Student: The target is single-stranded DNA-binding protein: MSGSVNKVILVGNLGKDPEVRRGQSGAKIVSFSLATSDTWNDRVSGERRERTEWHRIVIFNDRLADLAESFLRKGRKVYLEGALQTRKWTGQDGTENYTTEVIVDRFRGELVLLDSRPEGETQF

The starting design is a 91-residue minibinder: GGLSKGKLKKIRKRYEKAADKLYKAAKKFKKKNPDVGYSPKQAPKAKILIAAYILSNRLEKYAGRAENPESRAQLEPLAKQADRLIKELKQ

A model of the two together, with the target as the first chain:
Amino acid sequence: MSGSVNKVILVGNLGKDPEVRRGQSGAKIVSFSLATSDTWNDRVSGERRERTEWHRIVIFNDRLADLAESFLRKGRKVYLEGALQTRKWTGQDGTENYTTEVIVDRFRGELVLLDSRPEGETQF
Amino acid sequence: GGLSKGKLKKIRKRYEKAADKLYKAAKKFKKKNPDVGYSPKQAPKAKILIAAYILSNRLEKYAGRAENPESRAQLEPLAKQADRLIKELKQ
């Protein structure tokens, strides 16, 4: 019985070219960092403020992983849908660390290239 | 939740039309460029390939949300058709 929602929607720009690796089954896994920015005017000073957040994206969805590997590059703007997943790992000094990722998985993920780049806005 | 039979019929019809348009665009491109392999820098081919990946993903998603096997079976062939187009365009 489902009584929860775990869905993330992001629009932002890639910080670097995607990294590609293979999982245990040989399946392609694509990861990259995505920047989102908020801007507002400071209520007291009136100054323009900007805050950038970096999100770690991991694509396990094989179709979208292929798309990302082929067409995503540093600076590219994308829309994506995924889910939050926090994984624990132990550092070399024995310290337990947590990393939160946005997982784009089969059956639930979306990835759409948003770009003023040359192909225009025509979609099939 | 699952998608009802009625909603899946509308989705199937919509994406059948999209798949047909995409396939026709891909055939036209291959006819004009018979000796060209895959290249992300070739804008018309890249556009067709990107659309095919998105279509395939969405069709598989909706097929996975189908409430019964009959409704699922109506969407899976379209997803496979999109996958075949991807394969053909990538050579």
């Amino acid at each position: 019985m489902s009584g929860s929602v775990n869905k993330v929607i992001l629009v932002g720009n890639l910080g670097k070219d995607p990294e590609v690796r293979r999982g245990q089954s040989g399946a392609k896994i694509v990861s990259f960092s995505l920047a989102t920015s908020d801007t507002w005017n400071d209520r007291v000073s009136g100054e323009r403020r900007e805050r950038t957040e970096w999100h770690r994206i991991v694509i396990f969805n094989d179709r979208l992983a292929d798309l990302a590997e082929s067409f995503l590059r540093k600076g590219r703007k994308v829309y994506l849908e995924g889910a939050l997943q926090t994984r624990k790992w132990t550092g070399q000094d024995g310290t337990e660390n947590y990393t939160t990722e946005v997982i784009v998985d089969r059956f639930r993920g979306e990835l759409v290239l948003l770009d003023s780049r040359p192909e225009g806005e025509t979609q099939f | 939740g699952g998608l009802s039979k009625g909603k899946l019929k509308k989705i199937r019809k919509r994406y059948e039309k999209a798949a047909d348009k995409l396939y026709k665009a891909a055939k036209k491109f291959k006819k004009k460029n018979p000796d060209v392999g895959y290249s992300p820098k070739q804008a018309p081919k890249a556009k067709i390939l990107i659309a095919a990946y998105i279509l395939s993903n969405r069709l598989e998603k909706y097929a996975g949300r189908a409430e019964n096997p009959e409704s699922r079976a109506q969407l899976e062939p379209l997803a496979k058709q999109a996958d075949r187009l991807i394969k053909e365009l990538k050579q």

How does it sit?

Tutor: The structures and effects on binding discussed here are all computed, not measured. The binder's second helix lays A46, L49, I50 and Y53 over a hydrophobic patch formed by target L67, F71 and L113. Further along, it meets polar target residues, including N61, R63 and E110. The best design so far serves as the reference, and residues belong to the binder unless I say target.

Student: What does L22S/Y53M do?

Tutor: It is predicted to be severely damaging. L22 in helix 1 rests against target F124, while Y53 spans target R63, D66, L67 and F71. Losing both broad surfaces may weaken packing, but the variant cannot be placed reliably, so its contacts are unknown.

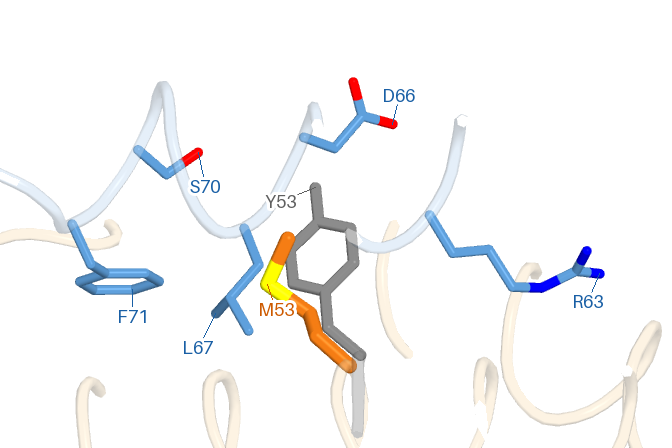
Y53M is shown with the old side chain gray, the new one orange, and target R63, D66, L67 and F71 blue. Here and below, any dashes link polar atoms that lie close in one sampled model; the text follows the consensus of the predictions, so the two can differ.

Student: And P44S/I48V/I50V?

Tutor: This design is predicted to be damaging. P44 has no lasting contact, I48 meets target F124, and I50 covers the hydrophobic patch. The shorter valines may fill less space, though no dependable pose confirms that.

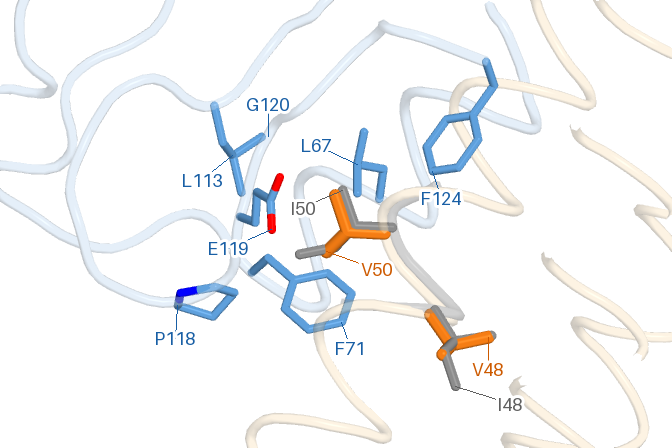
I50V and I48V appear with target L67, F71, L113 and F124.

Student: What about Y23E/K47N/G64H?

Tutor: That is predicted to be advantageous and becomes the reference. H64 lies against target F107, which glycine only grazed, and N47 meets target E121 instead of T122. E23, like the tyrosine, has no steady partner. The added ring contact plausibly helps, but its effect is not isolated.

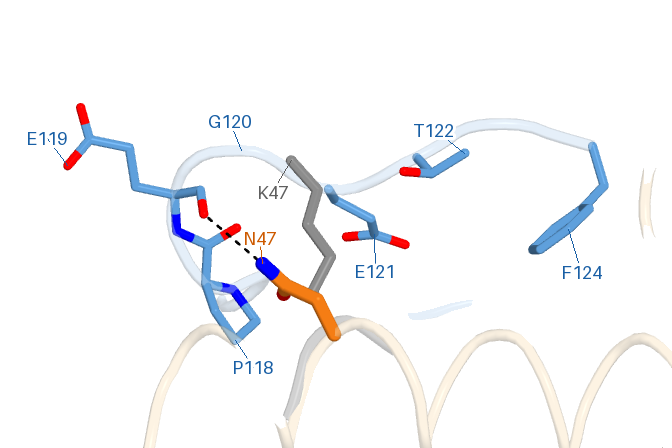
K47N is shown near target E121 and T122.

Student: How does I50V/E60A fare?

Tutor: The pair is predicted to be damaging. V50 still reaches the hydrophobic patch, but alanine loses the salt bridges from E60 to target R63 and R106. Removing an acid between two arginines seems the likelier cost.

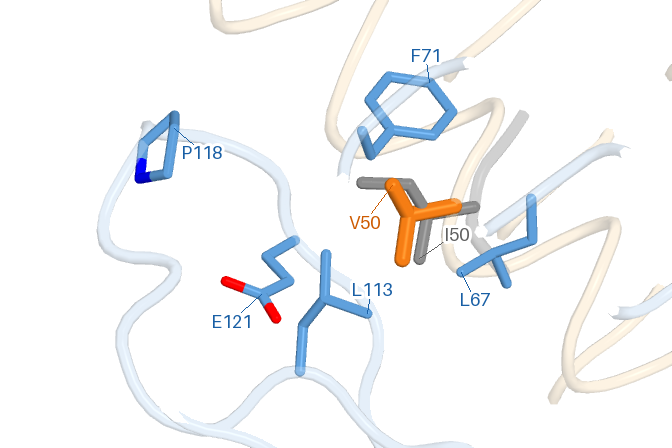
I50V faces target L67, F71 and L113.

Student: And R14Y/A18N/R58N?

Tutor: It is predicted to be very damaging, with no reliable placement. R14 and A18 lack steady target contacts, whereas R58 pairs with target E110. Neutral asparagine cannot keep that salt bridge, though the helix 1 substitutions could also disturb the fold.

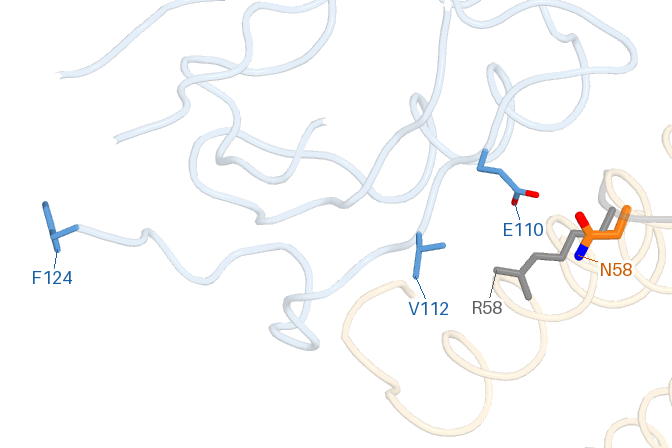
R58N is drawn with target E110 and V112.

Student: What happens with I50K/A51G/R58M?

Tutor: These are predicted to be strongly damaging. Lysine brings charge to a position facing target F71 and L113, glycine removes the methyl against target F124, and methionine cannot pair with target E110. Any of them could explain why no convincing pose emerges.

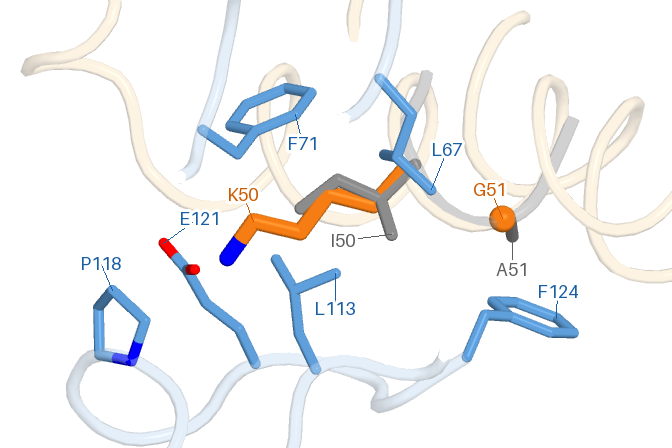
I50K and A51G appear with target F71, L113 and F124.

Student: What about E60D/Q74K/A79I?

Tutor: Predicted to be advantageous, all three carry forward. D60 keeps the salt bridges to target R63 and R106 but no longer sits near target D62, so the shorter acid may ease repulsion. In helix 3, I79 now brushes target R63, while position 74 still has no steady contact.

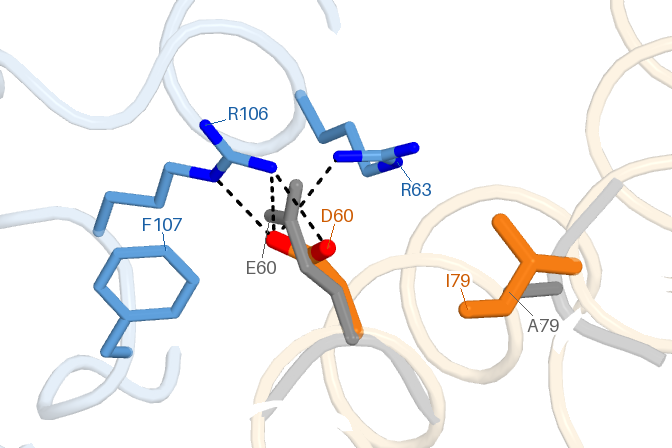
E60D and A79I are shown with target R63, R106 and F107.

Student: And A46G/L49H/I79V?

Tutor: That design is predicted to be highly damaging. G46 loses alanine's contact with target F71, and H49 offers that ring a more polar partner than leucine. V79 still skims target R63. A new salt bridge from K90 to target D66 apparently cannot make up for poorer hydrophobic cover.

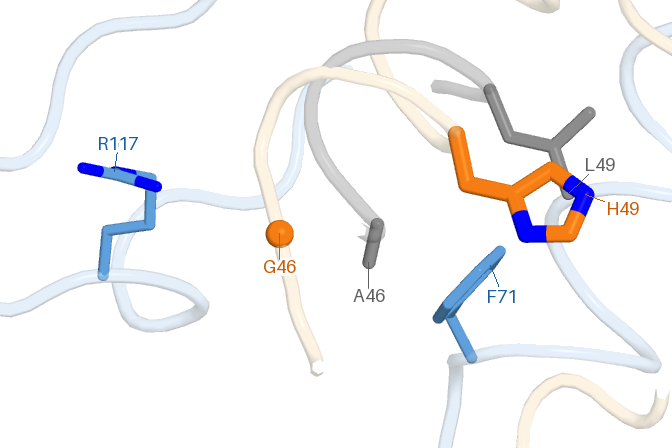
L49H and A46G are drawn with target F71 and R117.

Student: What does K21R/Q42N do?

Tutor: It is predicted to be advantageous, giving a new reference. Neither the helix 1 position nor the loop position holds the target before or after, so contacts do not explain the gain.

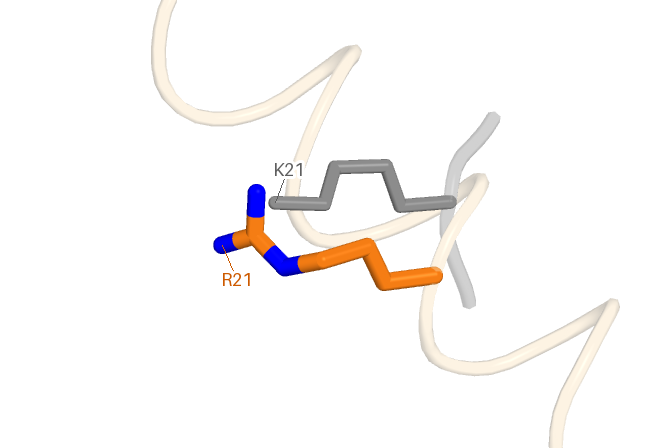
K21R is shown with no target residue near enough to draw.

Student: How about N47V/K61Q/H64N?

Tutor: Together they are predicted to be severely damaging. Q61 gains a hydrogen bond to the backbone of target G109 but loses lysine's salt bridge to target E110. N64 still meets target F107, and V47 sits more firmly on target P118. The lost charge pair is a plausible cause.

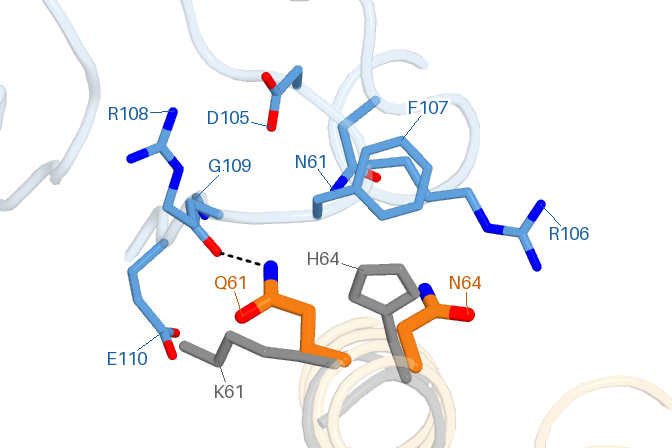
K61Q and H64N appear with target F107, G109 and E110.

Student: And A51F/Y53R/N57D?

Tutor: This is predicted to be very damaging, and its pose is unresolved. A51, which grazes target F124, becomes bulky, and the ring against target L67 gives way to a charge. N57 hydrogen-bonds to target N61 and the G109 backbone, and aspartate lacks its donor group. Each could contribute.

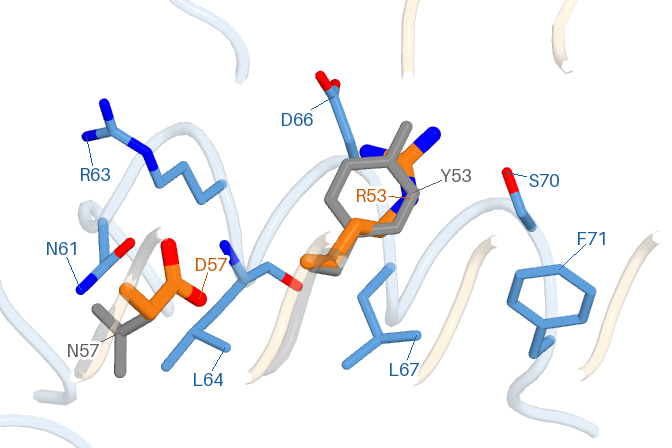
N57D and Y53R are laid onto the reference's pose beside target N61, R63, L64 and L67.

Student: What about G6K/A43E?

Tutor: It is predicted to be tolerated, and the reference stays. Position 6 remains without a partner, and position 43 shifts its glancing contact from target P118 to target S116 and R117. P40 leaves target F71 at no evident net cost.

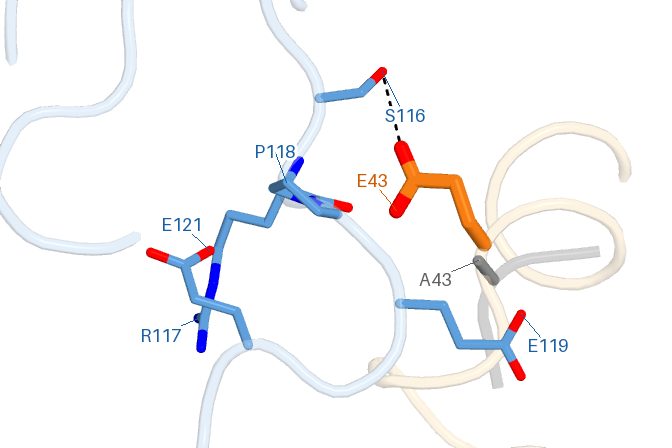
A43E is shown near target S116, R117 and P118.

Student: How does K41A/N57H fare?

Tutor: The pair is predicted to be damaging. A41 loses a faint contact with target E119, while H57 keeps both hydrogen bonds and adds contact with target R63. The contacts offer no clear explanation.

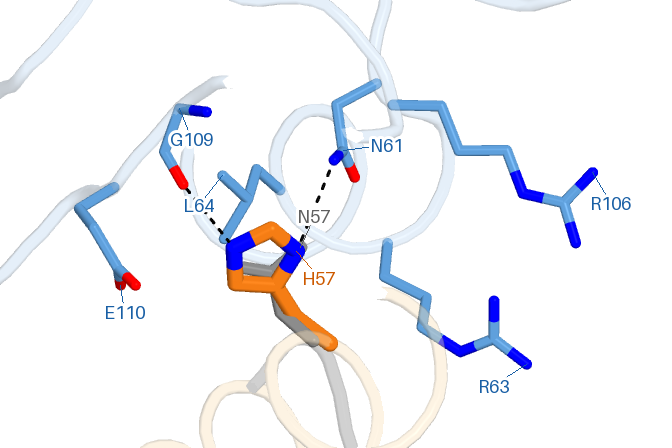
N57H is drawn among target N61, R63, L64 and G109.

Student: And A46I/I48V?

Tutor: That is also predicted to be damaging. I46 meets target F71 as alanine did, and position 48 has no steady contact either way. P40 leaves target F71, but that loss was tolerated earlier, so extra bulk at 46 or altered internal packing may matter more.

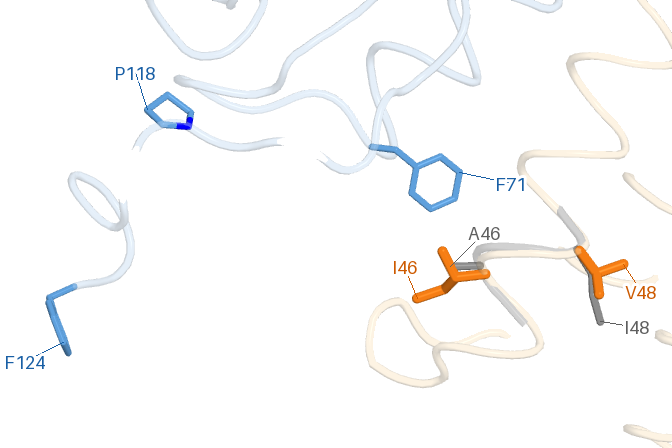
A46I and I48V appear with target F71, P118 and F124.

Student: What happens with A43E/L55H?

Tutor: It is predicted to be advantageous and becomes the reference. E43 grazes target R117 instead of P118, and H55, like leucine, has no lasting contact. Yet the binder shifts: D20 and E23 now form salt bridges with target R63, replacing D83, and P40 leaves target F71. Since A43E with G6K was merely tolerated, L55H may be acting indirectly.

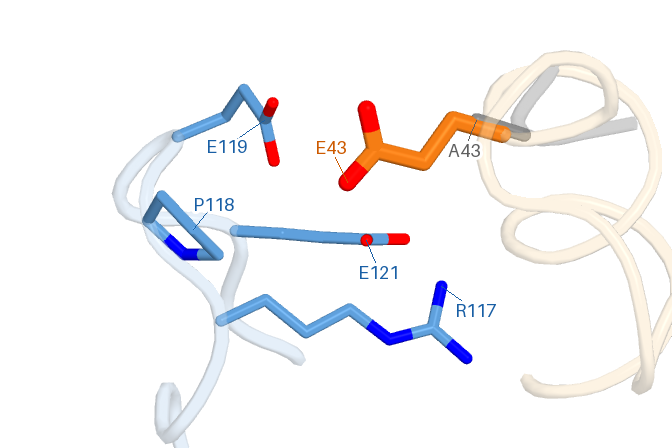
A43E is drawn near target R117 and P118.

Student: And Y53A/R65P?

Tutor: This design is predicted to be strongly damaging. A53 still touches target L67 but loses target R63 and D66. P65 gives up arginine's hydrogen bond to the backbone of target F107 and may distort the helix. S56 also loses its hydrogen bond to target R63, and new contacts elsewhere apparently fail to compensate.

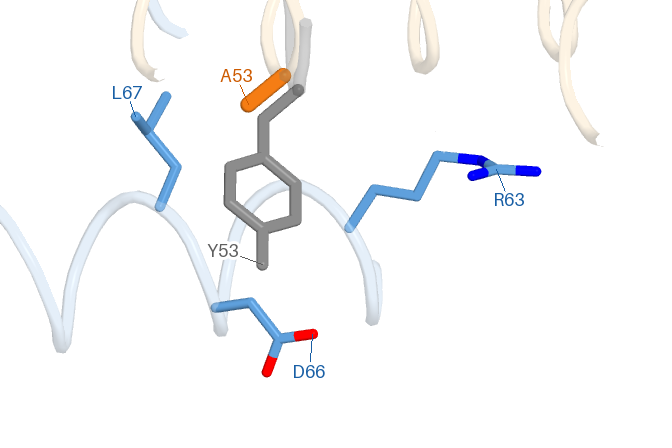
Y53A faces target R63, D66 and L67.

Student: What about K27R/I50R?

Tutor: It is predicted to be damaging. R27 turns a faint contact with target D66 into a salt bridge, but R50 replaces isoleucine against target L67, F71 and L113, and Y53 leaves target R63. Charge on that hydrophobic patch probably outweighs the new pair.

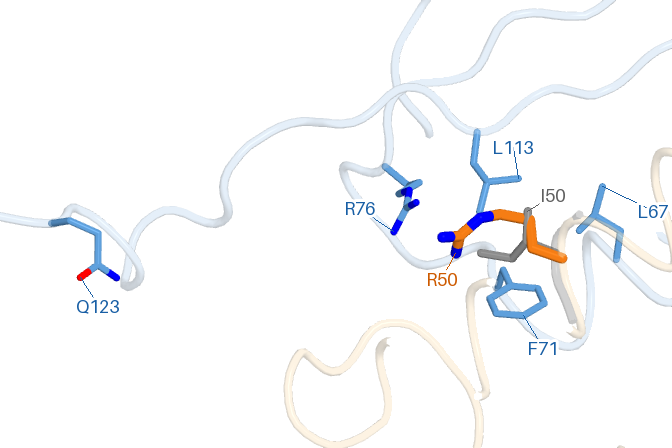
I50R is shown with target L67, F71 and L113.

Student: How does E23M/K27Y/E43Q fare?

Tutor: The combination is predicted to be damaging. M23 stays against target R63 but loses the salt bridge. That may cost more than is gained by removing an acid near target D66 and hydrogen-bonding Y27 to that residue. Position 43 remains marginal, now brushing target E121.

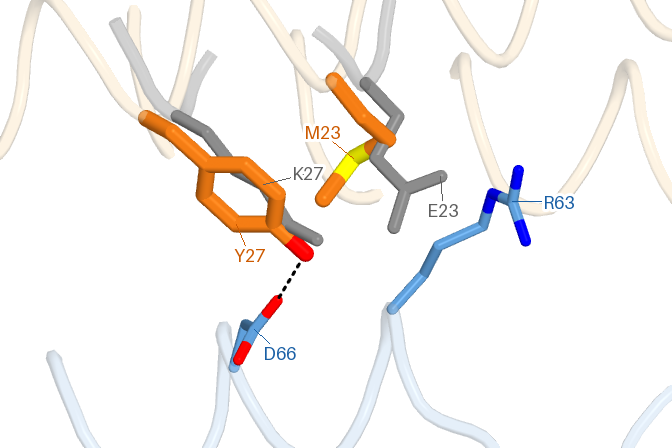
E23M and K27Y appear with target R63 and D66.

Student: Which design is best overall?

Tutor: The one carrying K21R/Y23E/Q42N/A43E/K47N/L55H/E60D/G64H/Q74K/A79I, which has a confidently modelled interface and is predicted to bind far better than the start: GGLSKGKLKKIRKRYEKAADRLEKAAKKFKKKNPDVGYSPKNEPKANILIAAYIHSNRLDKYAHRAENPESRAKLEPLIKQADRLIKELKQ

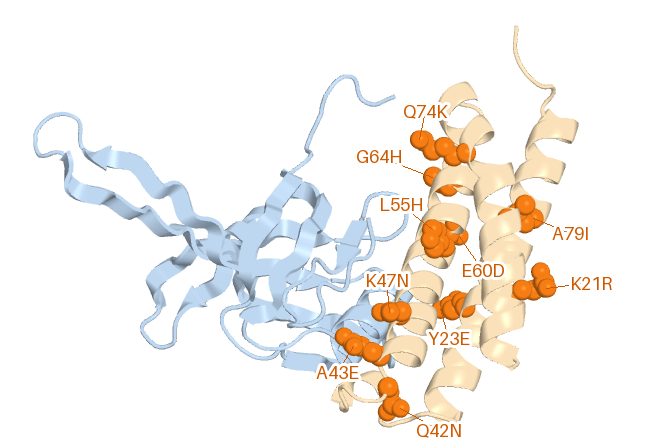
The final complex shows the target pale blue, the binder pale orange, and side chains changed from the start as orange spheres.

Student: So what does this target want from a binder?

Tutor: The predictions favor a helix with a hydrophobic stretch followed by a polar one, although grouped substitutions leave individual roles inferred. Small A46 and nonpolar L49, I50 and I54 cover target L67, F71 and L113, with aromatic Y53 at the edge. N57 supplies an amide for target N61 and G109, while H64 and R65 engage target F107.

They also favor complementary charges: acids at 20, 23 and 60 around target R63, with D60 also reaching target R106, and bases at 58 and 61 for target E110. They argue against neutralizing those salt bridges, putting polar or charged side chains at 49 or 50, replacing the ring at 53, or introducing glycine or proline into the binding helix.